Interviewer: The target is a MerR family DNA-binding transcriptional regulator from Actinomycetes: MNIGELSARSGVSPRSLRYYEELGLLTAERSANGYRNYSEPAVELARTIRTMFEIGFSRDDVRQISPCVTGRHDTVDREAVMDTVERMRDEMTQRIDELVATRASLTDFLATR

The starting design is a 72-residue minibinder: MSAEERRRVAEALFEEAGRSDPDIAKLLILMAIALAVGGDTPRGQRLFEELRELGEKAAEVSRDLRRRRRRA

A model of the two together, with the target as the first chain:
């Protein structure tokens, strides 16, 4: 399918799809005329990539873990992926500690109203 | 846990993440990756467990914050 069809079926803008390809997250085959041709799995992959960005994954993190999402496990650098997971675990630990502190502050504020 | 079981659990975690609050969704995705990529290793098993505990804590705090806002 062409990029317009992929956009319509995935709900991801053509600009975003070109960006994902630039990052190496999507791969297109070239037709005999040199035009981009995307396979059927690209629809779900594009949706998944957009979802990860919406959730707040960084570009580098999405790039690092995208082989796991695509099911291409045979090309995965397992140690590099696990290093990324550990760093993100530490980031989420800090974020949750901040939420705990916010809860304590809100408890005090609301109790005085 | 077999490789097939790990794959099934990881897929379920990805699916659940798509309908979760962003913080919970990120933790579910990290759990799925830890299980799928490293669930056969001590490192991956440890990370999965730690992420699960963080997810439970995040869900508790988020639920509690919603409850407190309604009481105000």
């Amino acid at each position: 399918m062409n990029i317009g069809e992929l956009s319509a079926r995935s709900g991801v803008s053509p600009r975003s799809l070109r960006y994902y390809e630039e990052l190496g997250l999507l791969t297109a085959e070239r037709s005999a005329n040199g035009y981009r041709n995307y396979s059927e799995p690209a629809v779900e992959l594009a949706r998944t990539i957009r979802t990860m960005f919406e959730i707040g994954f960084s570009r580098d993190d999405v790039r690092q873990i995208s082989p796991c999402v695509t099911g291409r496990h045979d090309t995965v650098d397992r140690e590099a992926v696990m290093d990324t997971v550990e760093r993100m675990r530490d980031e989420m630990t800090q974020r949750i500690d901040e939420l705990v502190a916010t809860r304590a502050s809100l408890t005090d504020f609301l109790a005085t109203r | 846990m077999s490789a097939e079981e790990r794959r099934r659990v990881a897929e379920a975690l990805f699916e659940e993440a798509g309908r979760s609050d962003p913080d919970i969704a990120k933790l579910l995705i990290l759990m799925a990756i830890a299980l799928a990529v490293g669930g056969d290793t001590p490192r991956g098993q440890r990370l999965f467990e730690e992420l699960r505990e963080l997810g439970e804590k995040a869900a508790e705090v988020s639920r509690d914050l919603r409850r407190r806002r309604r009481r105000a």

Where do they meet?

Designer: The binder's second helix lies against a hydrophobic target surface that includes Ile55, Phe57, Val85 and Met88. Its third helix follows a long target helix past Arg89, Ile96 and Arg103, and its first touches target Val69. All structures and outcomes here come from computational prediction, with no assay behind them.

Interviewer: What does changing the binder's leucine 30 to phenylalanine do?

Designer: Predicted affinity is about the same. From the second helix, the ring keeps leucine's contacts with target Val85 and Met88 and adds Phe57 and Thr84. Binder Asp23 and Lys26 lose touch with target Met92, which may offset the gain. Leucine stays.

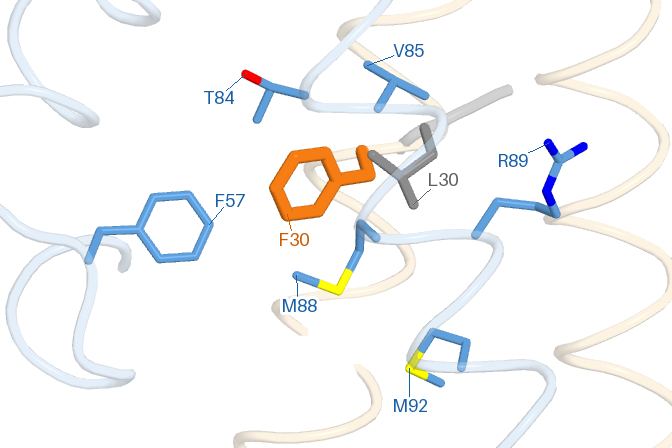
Leucine 30 to phenylalanine, with the old side chain gray, the new one orange, and target residues including Phe57, Val85 and Met88 blue. These views use one predicted model apiece and draw its polar contacts as dashes; the text counts only contacts that most of the models share.

Interviewer: And valine 37 to tyrosine?

Designer: It is predicted to be tolerated, without benefit. Late in the second helix, tyrosine trades packing against target Arg78, Val81 and Met82 for His73 and Val76, and hydrogen bonds to His73 and the Cys68 backbone. The exchange seems even, and valine remains.

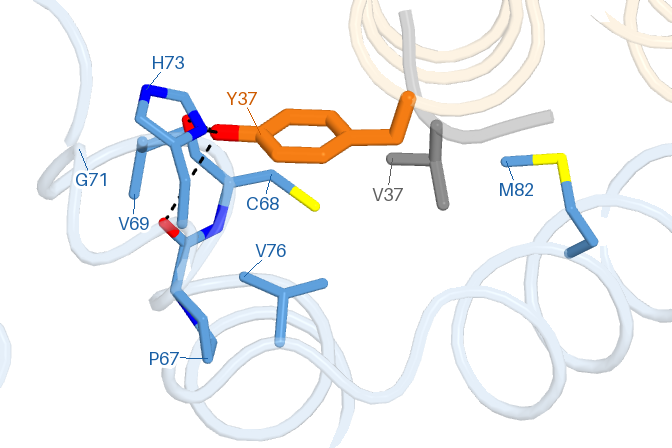
Valine 37 to tyrosine, with target Cys68, His73, Val76 and Met82.

Interviewer: What about glycine 18 to asparagine?

Designer: Predicted affinity rises. Glycine makes no lasting contact from the first helix, whereas asparagine rests against target Arg47 and hydrogen bonds to Thr51, so its amide probably suits this polar patch. Binder Pro22 also meets target Ile55, and binder Lys26 gains a salt bridge to target Glu91. This mutant becomes the working design.

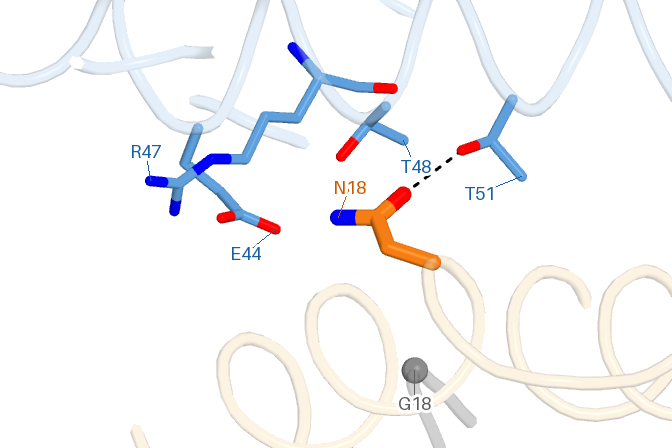
Glycine 18 to asparagine, with target Glu44, Arg47, Thr48 and Thr51.

Interviewer: In the third helix, aspartate 64 to glutamate?

Designer: The calculation has no real preference. Either acid forms a salt bridge with target Arg103, so the extra length appears to add nothing. The working design keeps aspartate.

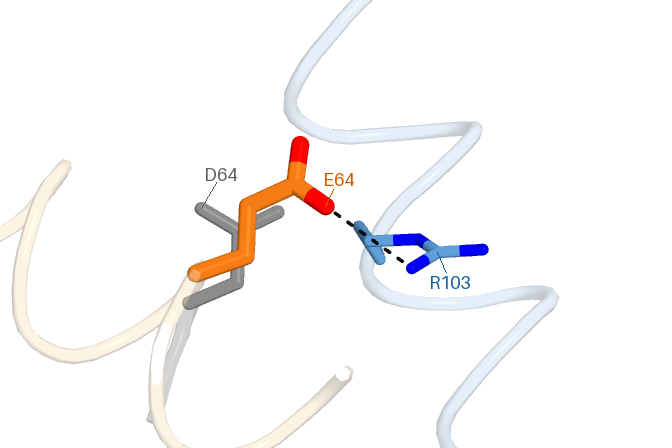
Aspartate 64 to glutamate, with target Arg103.

Interviewer: A turn further along, arginine 68 to alanine?

Designer: That is favored by the calculation. Alanine gives up hydrogen bonds to target Thr107 and the Arg103 backbone but still touches Leu106. Meanwhile binder Leu65 reaches target Leu99, and binder Arg71 gains a backbone hydrogen bond with target Arg113. Removing a bulky positive side chain near target Arg103 may let the helix settle better. Ala68 is carried forward.

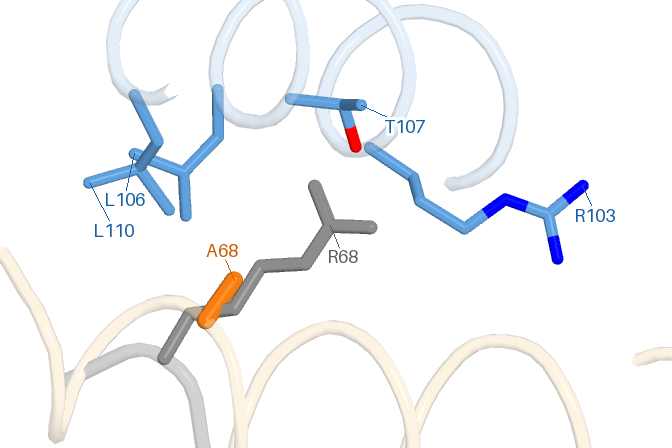
Arginine 68 to alanine, with target Arg103, Leu106 and Thr107.

Interviewer: How does phenylalanine 14 to leucine fare?

Designer: Predicted affinity holds steady. This first-helix position loses target Thr48 but keeps Val69, suggesting that a smaller hydrophobic side chain is enough. The change is not adopted.

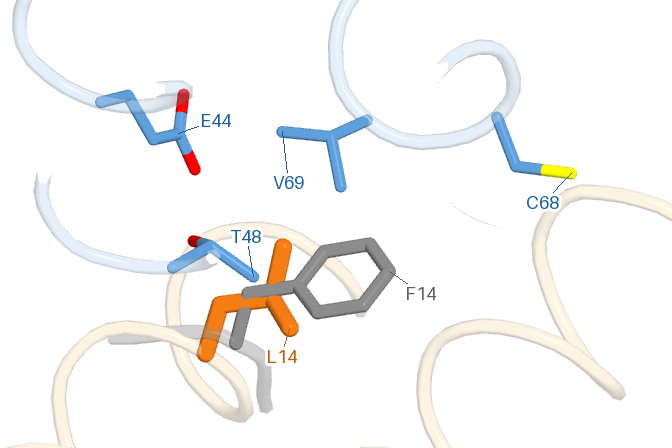
Phenylalanine 14 to leucine, with target Thr48 and Val69.

Interviewer: And lysine 26 to leucine, in the second helix?

Designer: Predicted affinity falls. Lysine lies along target Ile55, Phe57, Met88 and Met92 and pairs its charge with Glu91. Leucine retains only Ile55 and Phe57. The site seems to suit a long hydrocarbon stem with a positive tip, so lysine stays.

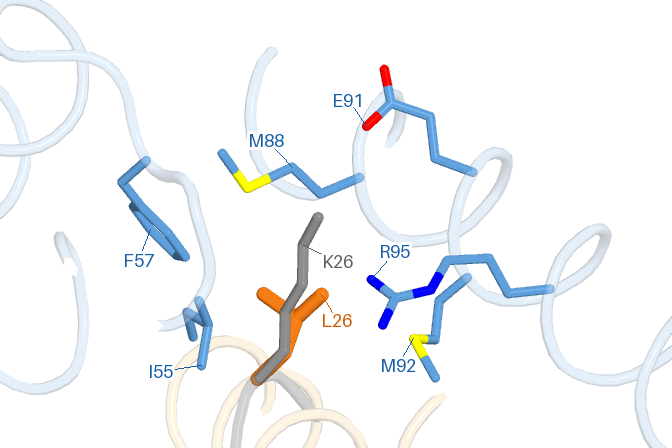
Lysine 26 to leucine, with target Ile55, Phe57, Met88, Glu91 and Met92.

Interviewer: What happens with isoleucine 29 to alanine?

Designer: It is predicted to be damaging. Alanine still touches target Phe57 from the second helix, but binder Lys26 loses that ring, and binder Asn18 loses target Glu44 and Arg47. Binder Leu30 and Ile33 now reach the ring, apparently without making up for the missing bulk. Isoleucine is retained.

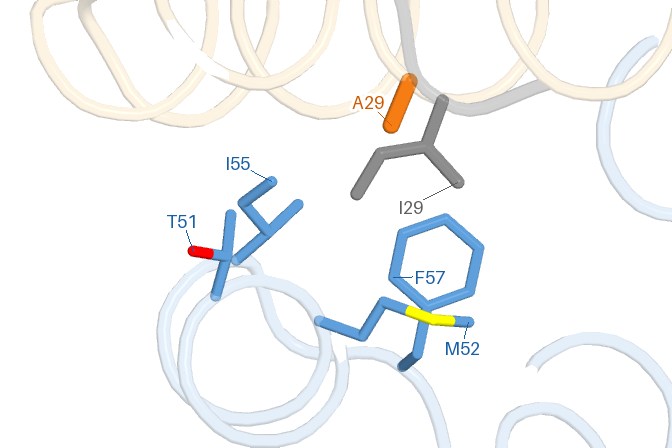
Isoleucine 29 to alanine, with target Met52, Ile55 and Phe57.

Interviewer: Back at position 18, asparagine 18 to tyrosine?

Designer: This mutant is disfavored by the calculation. In the working design, asparagine hydrogen bonds to target Glu44, Thr48 and Thr51, while tyrosine merely leans on Thr51. The bridge from binder Lys26 to target Glu91 also goes. Glycine probably offers too little here and tyrosine too much bulk, so asparagine stays.

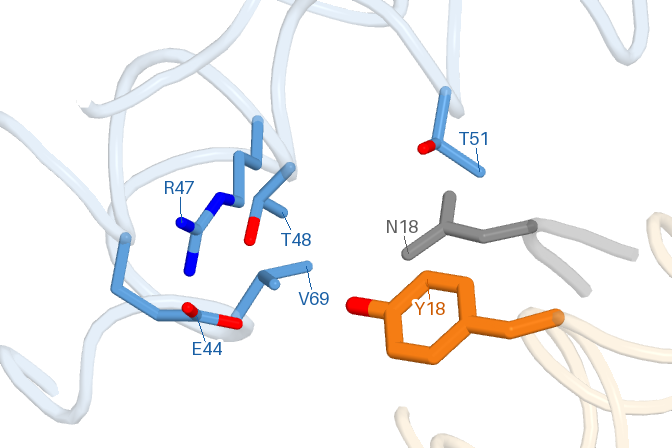
Asparagine 18 to tyrosine, with target Glu44, Arg47, Thr48 and Thr51.

Interviewer: What about arginine 7 to glutamine?

Designer: The change is predicted to be advantageous. Early in the first helix, arginine has no stable partner, whereas glutamine hydrogen bonds to target His73. No other contact shifts, making that bond the likely reason. Gln7 joins Asn18 and Ala68 in the working design.

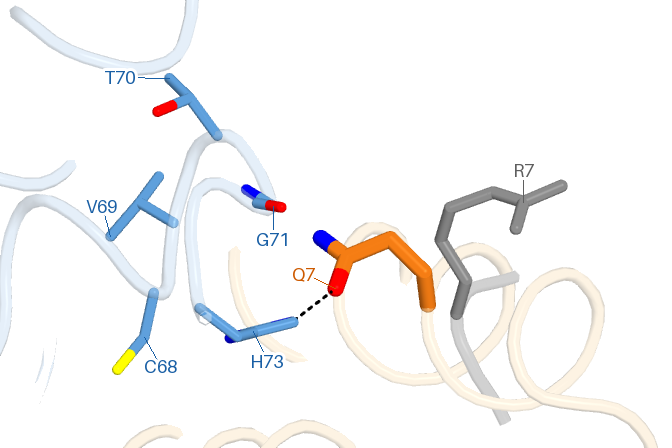
Arginine 7 to glutamine, with target Val69, Gly71 and His73.

Interviewer: And alanine 17 to tyrosine?

Designer: Predicted affinity falls sharply. Alanine only grazes target Thr51. Tyrosine packs against it, but neighboring binder Asn18 loses target Arg47 and its hydrogen bond to Thr48, and binder Lys26 loses target Ile55. The ring may wedge apart surfaces that otherwise sit close. Alanine remains.

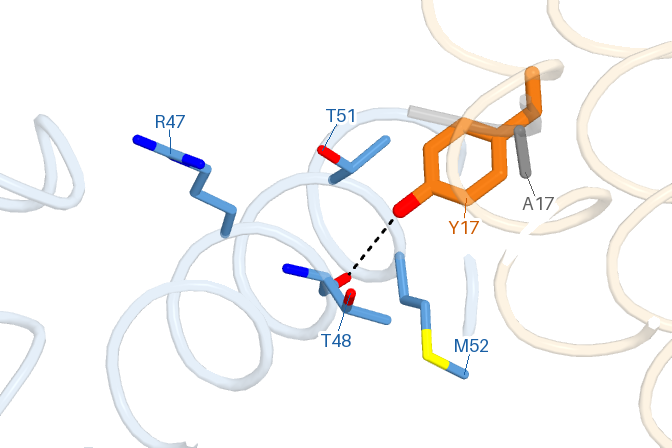
Alanine 17 to tyrosine, with target Arg47, Thr48 and Thr51.

Interviewer: How about leucine 47 to histidine, in the third helix?

Designer: Predicted affinity hardly moves. Histidine keeps contact with target Glu86 and exchanges Arg89 for Val85, apparently a fair trade. The working design keeps leucine.

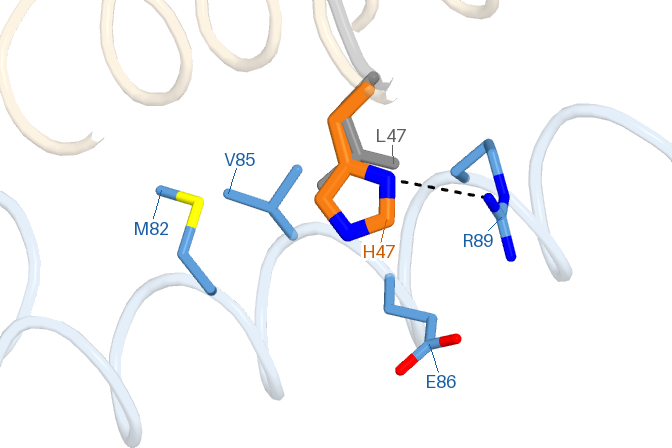
Leucine 47 to histidine, with target Val85, Glu86 and Arg89.

Interviewer: What does glutamate 11 to arginine do?

Designer: The charge reversal is predicted to be tolerated, with no gain. Glutamate just brushes target Val69 from the first helix, and arginine finds no lasting contact, so little seems to depend on this position. Glutamate stays.

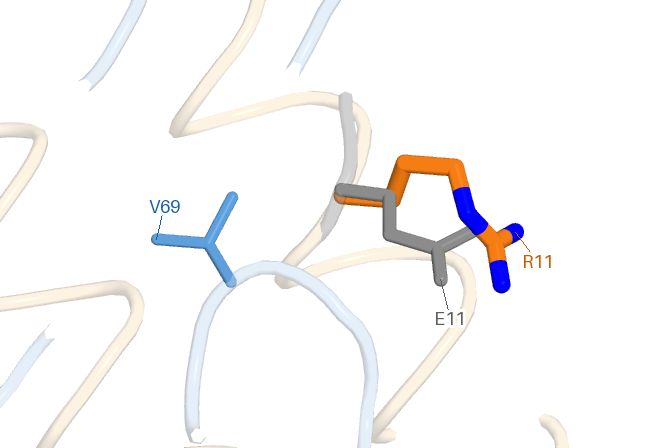
Glutamate 11 to arginine, with target Val69.

Interviewer: And glutamate 60 to aspartate?

Designer: Predicted affinity is essentially unchanged. The shorter acid loses a salt bridge from the third helix to target Arg103, perhaps cheaply because binder Asp64 also pairs with that arginine. The change is set aside.

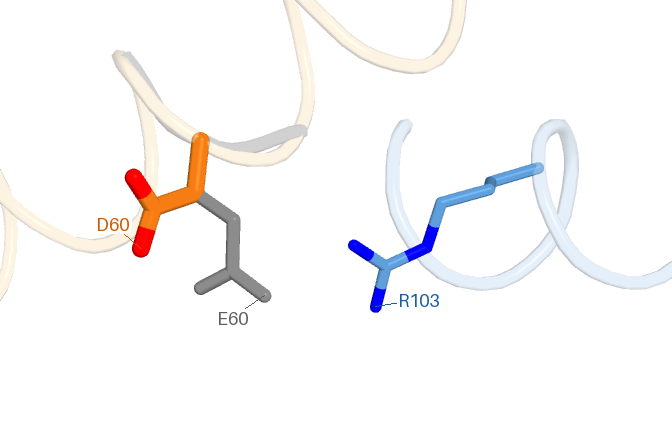
Glutamate 60 to aspartate, with target Arg103.

Interviewer: With Gln7 now present, what does isoleucine 29 to alanine give?

Designer: Predicted affinity is much lower. Contact with target Phe57 again survives, but binder Asn18 loses target Arg47 and Thr48, and binder Gln7 switches its hydrogen bond from target His73 to the Val69 backbone. Both results suggest that isoleucine's bulk helps position the first helix, so it stays.

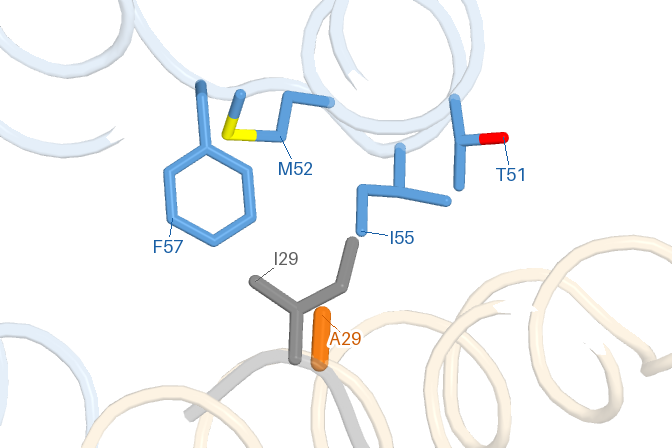
Isoleucine 29 to alanine, with target Thr51, Met52, Ile55 and Phe57.

Interviewer: What about leucine 30 to tryptophan?

Designer: It is disfavored by the calculation. Tryptophan adds contacts with target Phe57, Ile65 and Thr84, but binder Lys26 loses target Met88 and the Glu91 salt bridge, and binder Asp23 loses target Met92. There seems to be room for phenylalanine, while the larger ring displaces useful neighbors. Leucine is kept.

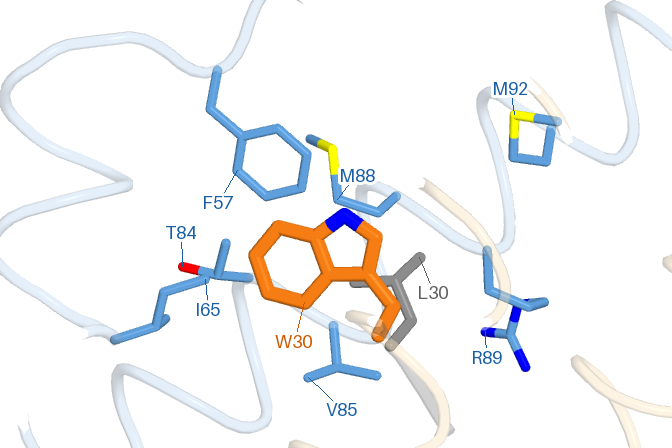
Leucine 30 to tryptophan, with target Phe57, Ile65, Val85 and Met88.

Interviewer: And proline 22 to phenylalanine?

Designer: Predicted affinity is lower. The ring keeps target Ile55 and adds Glu54, while distant binder Leu47 and Glu60 lose target Arg89 and Arg103, respectively. Tolerated mutants lose those too, so the contacts do not explain the result. Proline, which may help start the second helix, remains.

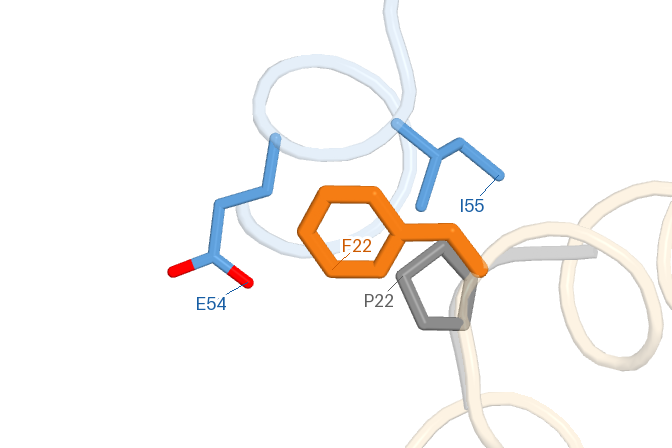
Proline 22 to phenylalanine, with target Glu54 and Ile55.

Interviewer: How does glutamate 60 to lysine fare?

Designer: Predicted affinity stays level. The salt bridge to target Arg103 gives way to neighboring positive charges, while binder Lys57 gains a bridge to target Asp97. That may compensate, though the aspartate mutant already suggests the original bridge is dispensable. Glutamate stays.

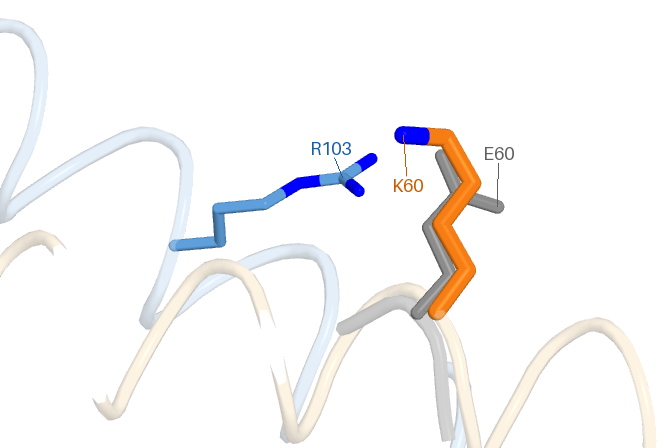
Glutamate 60 to lysine, with target Arg103.

Interviewer: Which design comes out best overall?

Designer: The one combining arginine 7 to glutamine, glycine 18 to asparagine and arginine 68 to alanine. Its predicted affinity is far higher than the starting design's, and its interface is modelled with confidence.

Its sequence is: MSAEERQRVAEALFEEANRSDPDIAKLLILMAIALAVGGDTPRGQRLFEELRELGEKAAEVSRDLRRARRRA

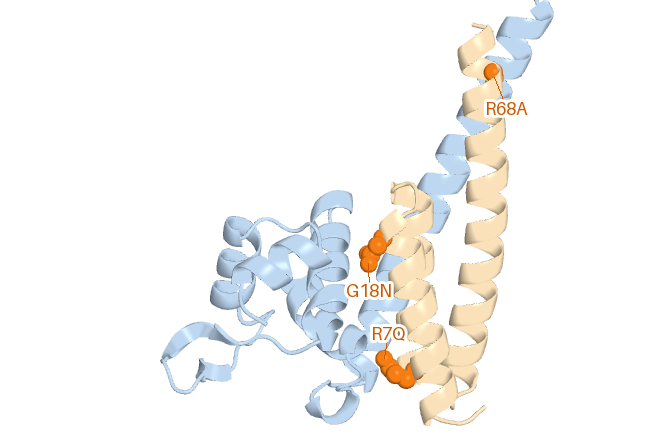
The whole final complex, with the target pale blue, the binder pale orange and side chains that differ from the start as orange spheres.

Interviewer: So what does this target want from a binder?

Designer: The predictions favor a hydrophobic center with well-fitted polar contacts beside it. The binder's second helix does best with a substantial side chain like Ile29 against target Phe57, leucine or phenylalanine at 30 against target Val85 and Met88, and the long, positive Lys26 reaching target Glu91. On the first helix, amides are favored: Gln7 for target His73, and Asn18 for target Thr48 and Thr51.

On the third helix, alanine is favored over arginine at 68, beside target Leu106, and either acid serves at 64 opposite target Arg103. Binder Arg43 and Glu50 supply salt bridges, and Leu54, Val61 and Leu65 supply packing, though no mutant tests them. Binder positions 11, 14, 37, 47 and 60 tolerate the changes tried.

The predictions argue against shrinking binder Ile29, putting leucine in place of Lys26, or introducing tyrosine at 17 or 18, phenylalanine at 22 or tryptophan at 30. They favor side chains that add a contact while leaving their neighbors' contacts intact.